# Editing a minibinder against a contractile injection system tube protein

The surface we want to cover is a stretch of strands and neighboring loops, with aromatic side chains, several arginines and a few other polar groups. It belongs to the contractile injection system tube protein N-terminal domain-containing protein of a Planctomycetota bacterium.

Here is the target: MQENLNELVKAELTHLDTLETVTVDWNPNKYTVSKRRQLTAAGMRGASPAPCEEHFSTQLFLDSTRRAPQERNLRELAQKLEGWMDADSAAGLPPRIVFLWGPFRFAGYIEQLDEEWVRFDPDGTPVRGFIQLQMRG

And here is the 64-residue minibinder we start from: MSKKEIIVEEITEEVLENHMGVFPDTMKELAKKYMDKYDYPYDDNDDDIKDIMNEVYDALLESQ

This is the structural model for those sequences.
């Protein structure tokens, strides 16, 4: 939730069980929401509604060059996001994840993360990159 | 100013003036556009393009 009405609202990705949040370092150019229903003969007759699939995608820009040293290694952040794709042992399902940007909210599961790292410290630590995020509702 | 500095400055200004996001494909296309405008050559492995993109990212983040 944005508490300061005069500041730029930044996009966030939140783990709904732990409330751990990742905030982008620059807002995305766009996001894509798609919704698809595959009609069946039974669904067309109204006896058994066809399922509706919702998908969301965007890219997350991350930059740690101005962060504290212990937060500088973006590989650690990426590994955390990768862990959010795994089934929770207690429930046998992956955790619910929310993308929030201003009035827009999409809740679901992370389906795909593609990582591109474009700046590194001299020791090879990634400090700038993009994560292509795909989620299903 | 060097060609590189002019290219970085013009991309940075375009992004700020138009409130653009910084998706890699968008920034790569802007880099190529301005490199072509100023006859700044680049090769197939994109090293010069990536360098220009990172200088633009630095400038944008400093402007915040």
């Amino acid at each position: 939730m944005q508490e300061n009405l005069n500041e730029l609202v930044k996009a966030e990705l939140t783990h709904l069980d732990t409330l751990e949040t990742v905030t982008v370092d620059w807002n995305p150019n766009k996001y894509t929401v798609s919704k698809r229903r595959q009609l069946t003969a039974a669904g067309m007759r109204g006896a058994s509604p066809a399922p509706c699939e919702e998908h969301f995608s965007t890219q997350l820009f991350l930059d740690s060059t101005r962060r504290a040293p212990q937060e500088r290694n973006l590989r650690e952040l990426a590994q955390k996001l990768e862990g959010w794709m795994d089934a929770d042992s207690a429930a046998g399902l992956p955790p619910r994840i929310v993308f929030l940007w201003g009035p827009f909210r999409f809740a679901g599961y992370i389906e795909q993360l593609d990582e591109e790292w474009v700046r590194f410290d001299p020791d090879g630590t990634p400090v700038r990159g993009f994560i292509q995020l795909q989620m299903r509702g | 100013m060097s060609k590189k500095e002019i290219i970085v400055e013009e991309i940075t200004e375009e992004v700020l003036e138009n409130h653009m996001g910084v998706f890699p494909d968008t920034m790569k296309e802007l880099a190529k556009k301005y490199m072509d405008k100023y006859d700044y050559p680049y090769d197939d492995n994109d090293d010069d393009i990536k360098d220009i993109m990172n200088e633009v990212y630095d400038a944008l983040l400093e402007s915040q």

All structures and binding outcomes here are computed, with no experiment behind them.

From a binder loop, Val22 meets the target's Trp26, Phe61 and Phe130. The binder's third helix adds Tyr57, Leu60 and Leu61 to that aromatic patch, while its Asn54 and Asp58 engage target Arg119 and Arg128. We compare each mutant with the baseline, the best design so far.

## Val22Pro + Phe23His

This mutant is predicted to bind more weakly than the baseline. Val22 covers the target's aromatics, and Phe23 lies against target Pro28, Asn29, Lys30 and Gln59. Proline may distort the loop, but without a reliable model of the complex, that is a guess.

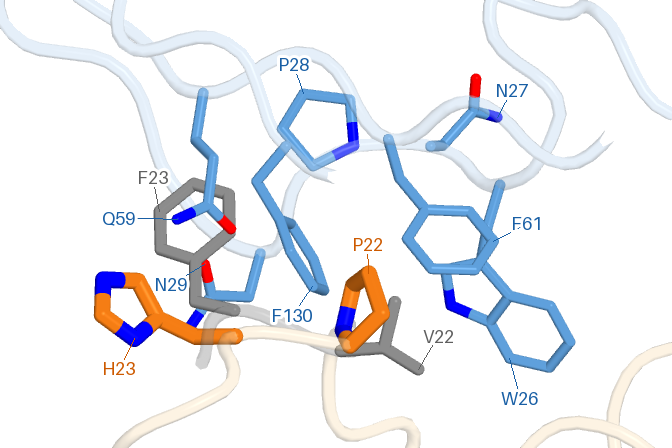
Val22Pro + Phe23His near target Trp26, Asn29 and Phe130, with old side chains gray, new ones orange and target residues blue. Throughout, dashed lines are the polar contacts of just the one model drawn; some don't hold up in repeat predictions, and the text doesn't count them.

## Met20Trp + Asp58His

The predicted grip is far looser than before. In the baseline, Met20's backbone hydrogen-bonds to target Trp26, and Asp58 forms salt bridges with target Arg119 and Arg128. The mutant cannot be placed with confidence. Losing the negative charge could hurt, as could crowding the loop with tryptophan.

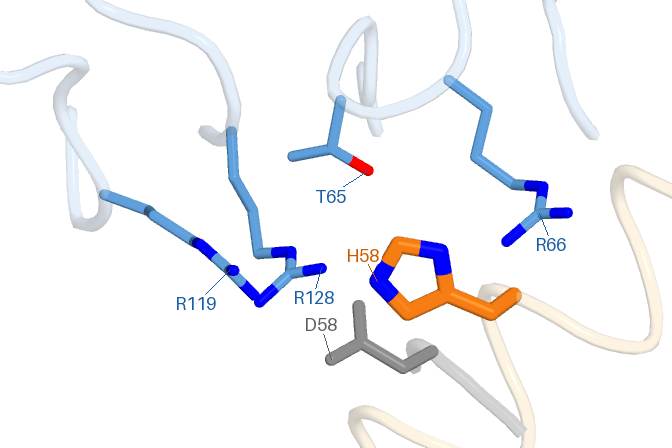
Asp58His beside target Arg66, Arg119 and Arg128.

## Asn54Ser + Leu61Glu

The computed effect on binding is strongly detrimental. Asn54 hydrogen-bonds to the target's Val118 backbone and Arg128, while Leu61 rests on target Phe61 and Asp63. No dependable pose emerges, but serine may be too short, and glutamate would bring one acid close to another.

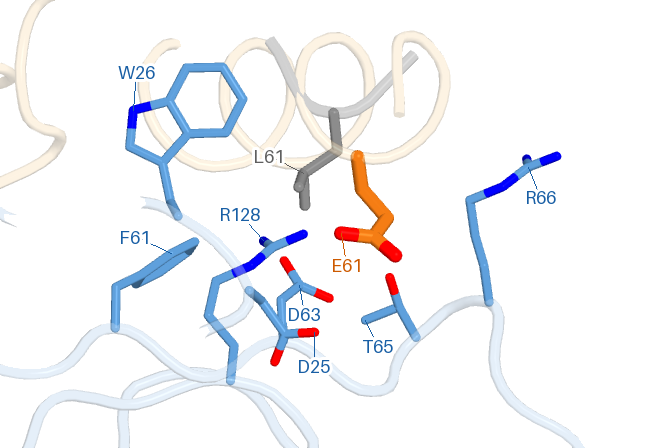
Leu61Glu near target Phe61, Asp63 and Arg66.

## Phe23Leu + Pro24Ile

Following these edits, the binder is expected to bind much more weakly. We replace the ring lying against target Pro28 through Lys30, along with a second-helix proline that touches target Phe130. Proline may help set the local backbone shape, though the new contacts are too uncertain to tell us.

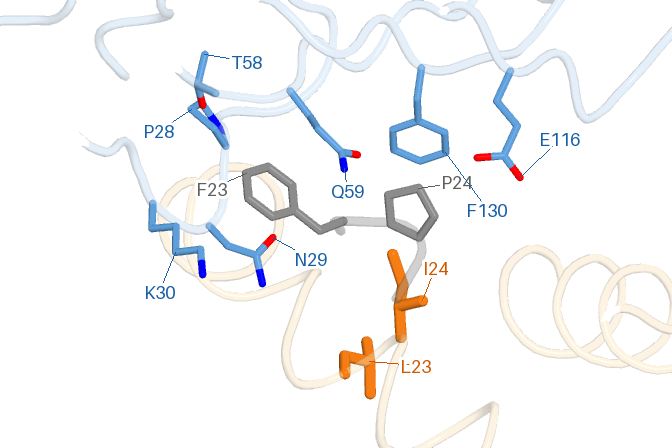
Phe23Leu + Pro24Ile laid onto the earlier pose, near target Gln59 and Phe130.

## Gly21Asp + Glu62Asp

This mutant is predicted to bind more strongly than the baseline. Both old residues only graze the target. Now Asp21, in the loop, rests against target Asn29, and Asp62, on the third helix, forms a salt bridge with target Arg66. Perhaps the shorter acid positions its charge better, though we cannot separate the two edits.

The neighbors adjust too. His19 gains a backbone hydrogen bond to target Asn29, Pro24 reaches target Glu116, and Phe23 trades target Asn29 and Lys30 for Phe130. We carry both edits forward.

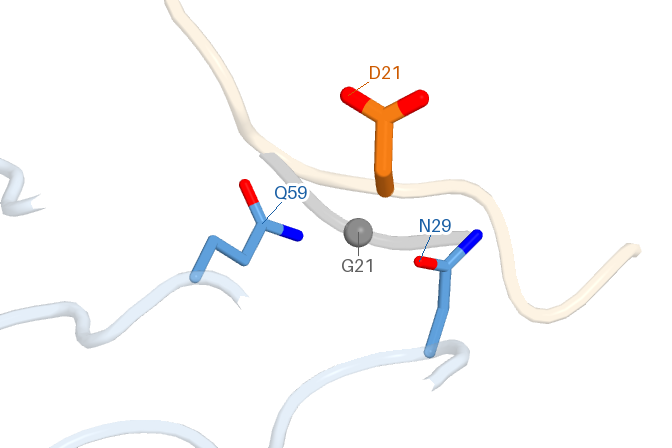
Gly21Asp near target Asn29 and Gln59, with the old binder laid onto the new pose.

## Leu60Val + Leu61Phe

The modelled grip is much looser. Valine scarcely reaches target Trp26, which Leu60 covers. The binder's new Phe61 picks up that tryptophan but leaves target Arg66. Farther away, Leu16 loses target Trp26 and His19 its bond to target Asn29, suggesting that reshaping this helix face unsettles the wider interface.

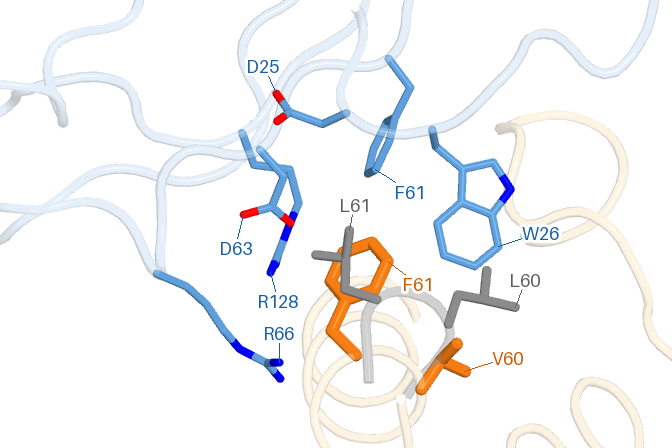
Leu60Val + Leu61Phe beside target Trp26, Phe61 and Arg66.

## His19Asn + Phe23Gly

The predicted effect on binding is strongly favorable. Asn19 keeps the backbone hydrogen bond to target Asn29. Glycine gives up the ring's packing against target Gln59 and Phe130, and Asp21 switches from target Asn29 to a hydrogen bond with Gln59. Removing bulk may let the loop settle, although Asn19 could also contribute. Both edits join the baseline.

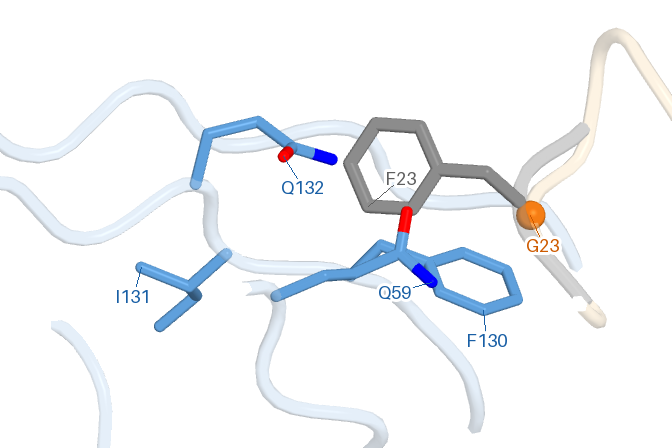
Phe23Gly near target Gln59 and Phe130.

## Asp21Asn + Val22Ala

With these edits, the binder is predicted to bind far more weakly. Residue 21 loses its hydrogen bond to target Gln59, instead bonding to the target's Pro28 backbone and touching Asn29. Ala22 still meets target Trp26, but Leu16 no longer does. Apparently the replacement bond cannot offset these changes.

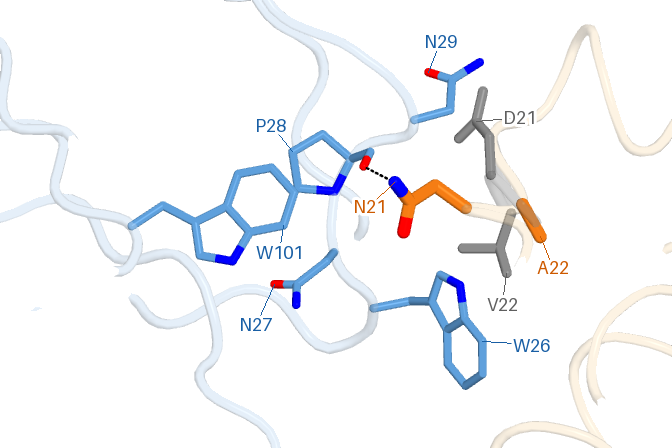
Asp21Asn + Val22Ala near target Trp26, Pro28 and Asn29, with the old binder laid onto the new pose.

## Leu16Met + Asp21Glu

We expect weaker binding than the baseline. Leu16, on the first helix, leans on target Trp26, whereas methionine finds no lasting partner. Glu21 keeps the charge but loses the bond to target Gln59, so length seems to matter. Asn54 also sheds some contact with target Arg119 and Arg128.

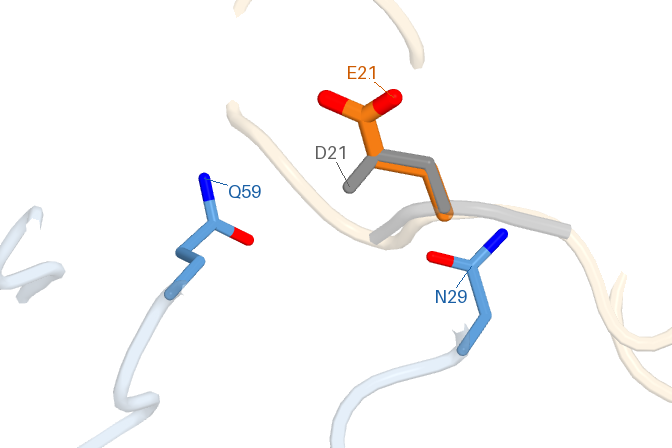
Asp21Glu beside target Asn29 and Gln59.

## Met20Leu + Asn54His

The computed grip is looser than before. Residue 20 merely brushes target Asn29 either way. His54 preserves hydrogen bonds to the target's Val118 backbone and Arg128, but its own backbone no longer bonds to that arginine, and Pro24 leaves target Glu116. The ring may shift how the helix sits.

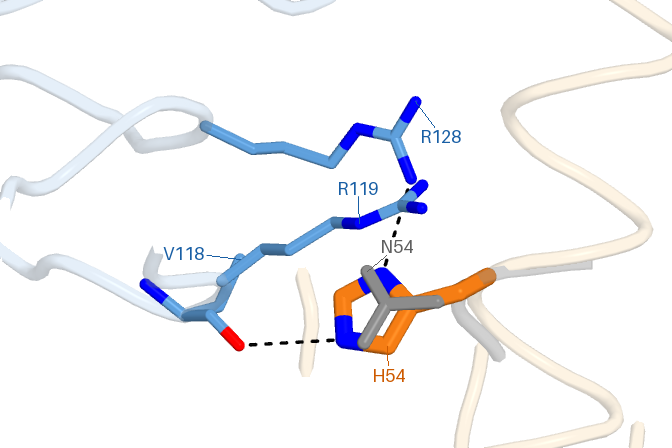
Asn54His among target Val118, Arg119 and Arg128.

## Asn54Glu + Leu61Phe

This pair is severely detrimental to predicted binding. It replaces the amide bonded to target Val118 and Arg128, and the leucine against target Phe61, Asp63 and Arg66. An acid near arginines sounds attractive, but we get no trustworthy pose and cannot assign the loss to either edit.

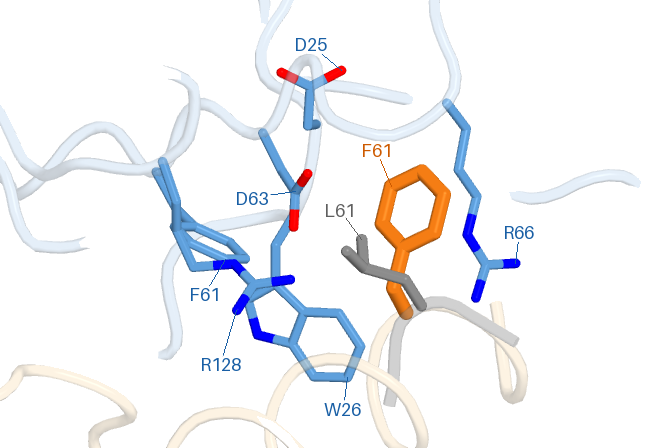
Leu61Phe near target Phe61, Asp63 and Arg66.

## Asp58Glu + Leu60Ile

After these edits, the binder is modelled to bind much more weakly. Glu58 retains salt bridges to target Arg66, Arg119 and Arg128, and Ile60 still touches target Trp26. The cost may be indirect: Asn54 loses target Arg119 and its backbone bond to Arg128, while Leu61 slips off target Phe61.

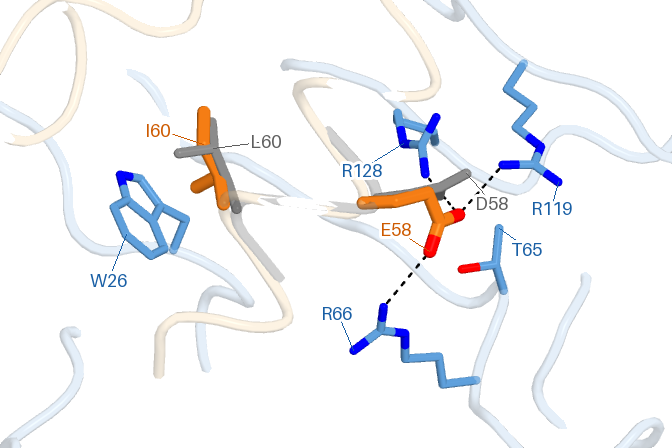
Asp58Glu + Leu60Ile with target Trp26, Arg66, Arg119 and Arg128.

## Asn19Gln + Gly23Arg

This mutant is expected to bind far more weakly than the baseline. Gln19 loses the backbone bond to target Asn29. Arg23 reaches target Gln59 but approaches the target's positive Lys30, and Asp21's bond to that glutamine disappears. Repulsion and crowding are both plausible.

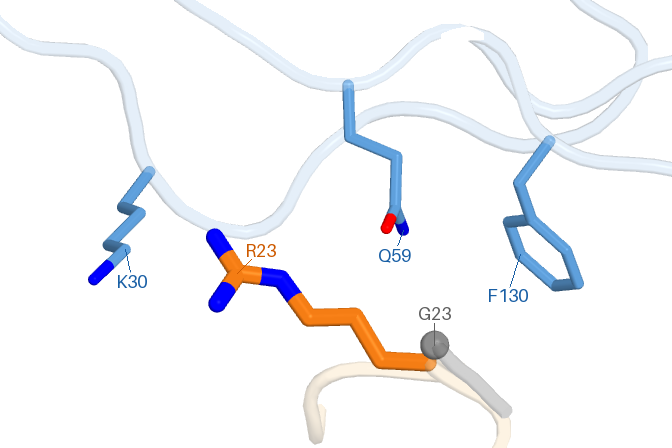
Gly23Arg near target Lys30, Gln59 and Phe130.

## Asn54Asp + Leu61Phe

The predicted hold is much looser. Asp54 exchanges asparagine's hydrogen bonds for a salt bridge with target Arg128. Unlike the amide, its charged side chain cannot donate a hydrogen bond. The binder's Phe61 leaves target Phe61 and Arg66 and picks up Asp25. Phenylalanine here keeps accompanying large losses, though never as a lone edit.

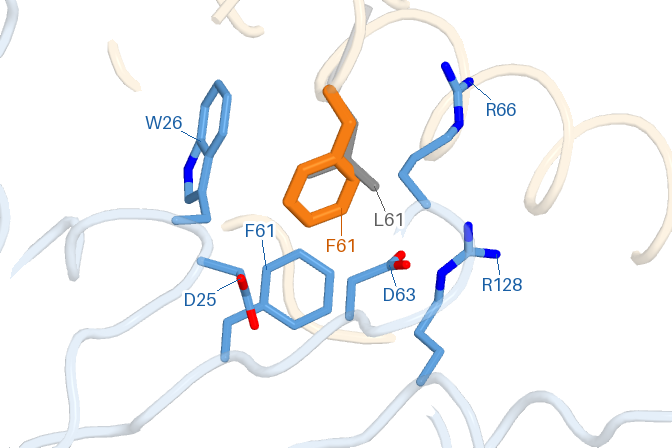
Leu61Phe beside target Asp25, Phe61 and Asp63.

## Leu16Tyr + Asn54Phe

The modelled effect on binding is very harmful. Phenylalanine cannot make Asn54's side-chain bonds to target Val118 and Arg128, and tyrosine may fit poorly where Leu16 meets target Trp26. We are reasoning from chemistry, since the mutant's placement is uncertain.

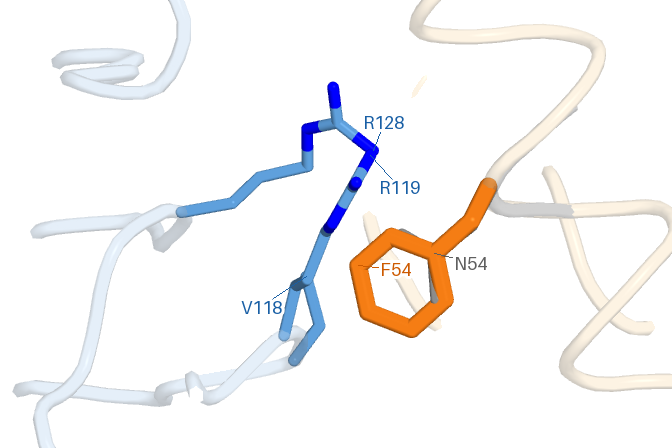
Asn54Phe laid onto the earlier pose, near target Val118, Arg119 and Arg128.

## Asn19Phe + Pro24Glu

Following this pair, the binder is expected to bind more weakly. Phe19 loses the backbone bond to target Asn29, and residue 24 moves from target Glu116 and Phe130 to Val118, perhaps as the two glutamates repel. Binder Lys50 gains a bond to that valine's backbone, but Asn54 and Leu61 lose contacts.

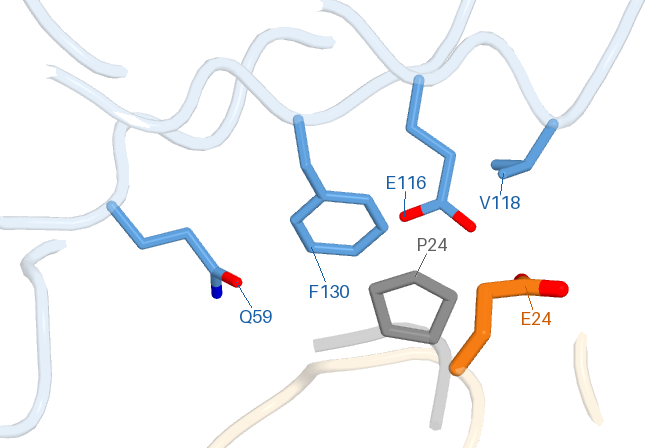
Pro24Glu near target Glu116, Val118 and Phe130.

## Met20Gln + Asp21Glu

The prediction is weaker binding than the baseline. Residue 20 still only skims target Asn29, while Glu21 rests against it instead of bonding to target Gln59. Both Glu21 mutants lose that bond, which suggests aspartate has the more suitable reach.

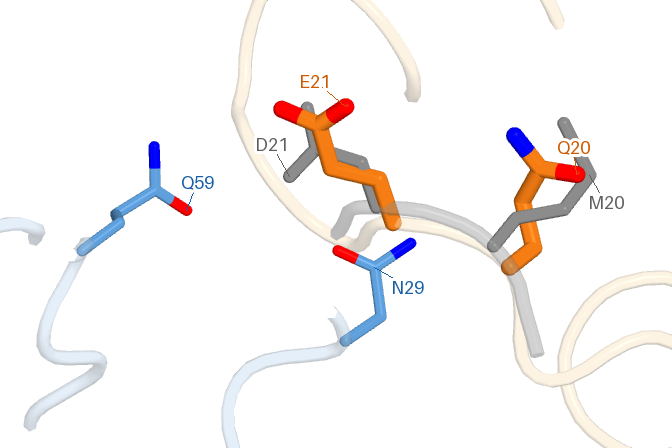
Met20Gln + Asp21Glu beside target Asn29 and Gln59.

## Asn19Ser + Gln64Tyr

The computed grip is far looser. Ser19 loses the backbone bond to target Asn29. At the binder's tip, tyrosine gives up Gln64's hydrogen bonds to the target's Lys10 and Asp25 backbone, gaining broader packing and a bond to the target's Asn27 backbone. The original polar contacts may be worth more.

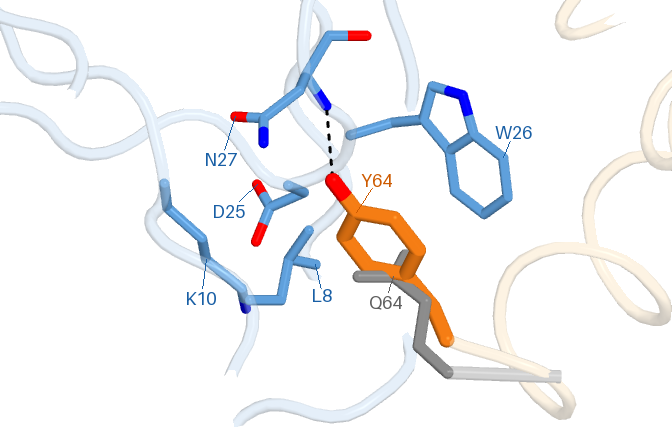
Gln64Tyr among target Leu8, Lys10, Asp25, Trp26 and Asn27.

## Val22Ile + Tyr57Trp

The effect on predicted binding is favorable. In this baseline, Val22 rests only on target Trp26, while isoleucine also reaches the target's Phe61 and Phe130. Trp57 keeps tyrosine's contacts with target Arg128 and Phe130, exchanging Phe61 for Val118. Together, the larger side chains probably cover the nonpolar surface more fully. We keep both.

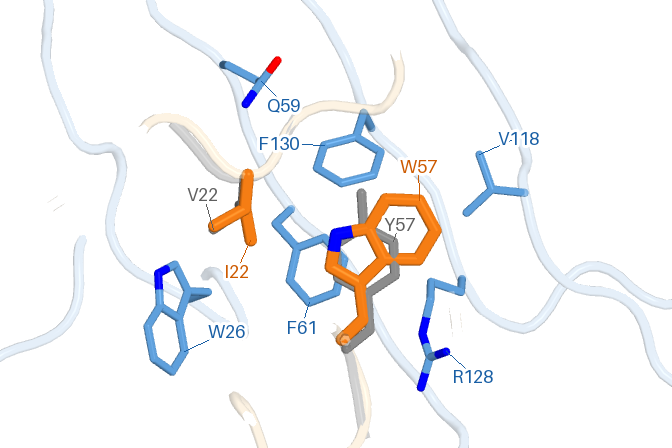
Val22Ile + Tyr57Trp with target Trp26, Phe61, Val118, Arg128 and Phe130.

## What this target wants

The best design carries His19Asn + Gly21Asp + Val22Ile + Phe23Gly + Tyr57Trp + Glu62Asp. Its interface is confidently modelled, and it is predicted to bind far better than the start.

Here is its sequence: MSKKEIIVEEITEEVLENNMDIGPDTMKELAKKYMDKYDYPYDDNDDDIKDIMNEVWDALLDSQ

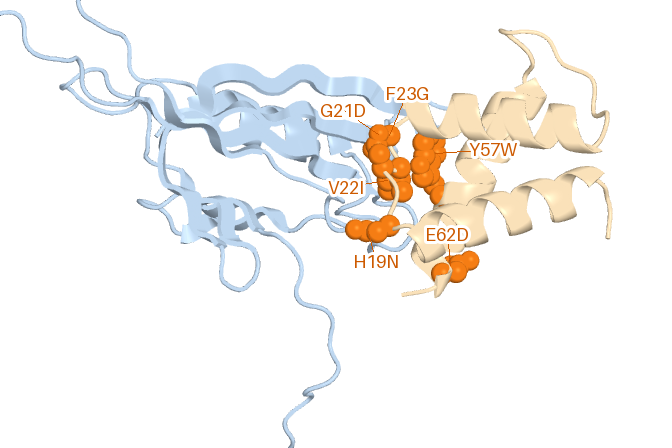
The final complex, with the target pale blue, the binder pale orange and the edited side chains as orange spheres.

Over the target's Trp26, Phe61 and Phe130, the predictions favor fitted hydrophobic side chains: the binder's Leu16, Ile22, Pro24, Trp57, Leu60 and Leu61. Facing the target's arginines, they favor short acids at binder positions 58 and 62, with Asn54 bonding to target Val118 and Arg128.

Around that core, they favor Asn19 bonding through its backbone to target Asn29, Asp21 reaching target Gln59, glycine at binder position 23, and Gln64 bonding to target Lys10 and Asp25.

Because the edits come in pairs, each individual preference is an inference. Still, the predictions advise against replacing Asn54, putting phenylalanine or glutamate at binder position 61, lengthening Asp21 or Asp58, or bringing like charges near target Lys30 and Glu116.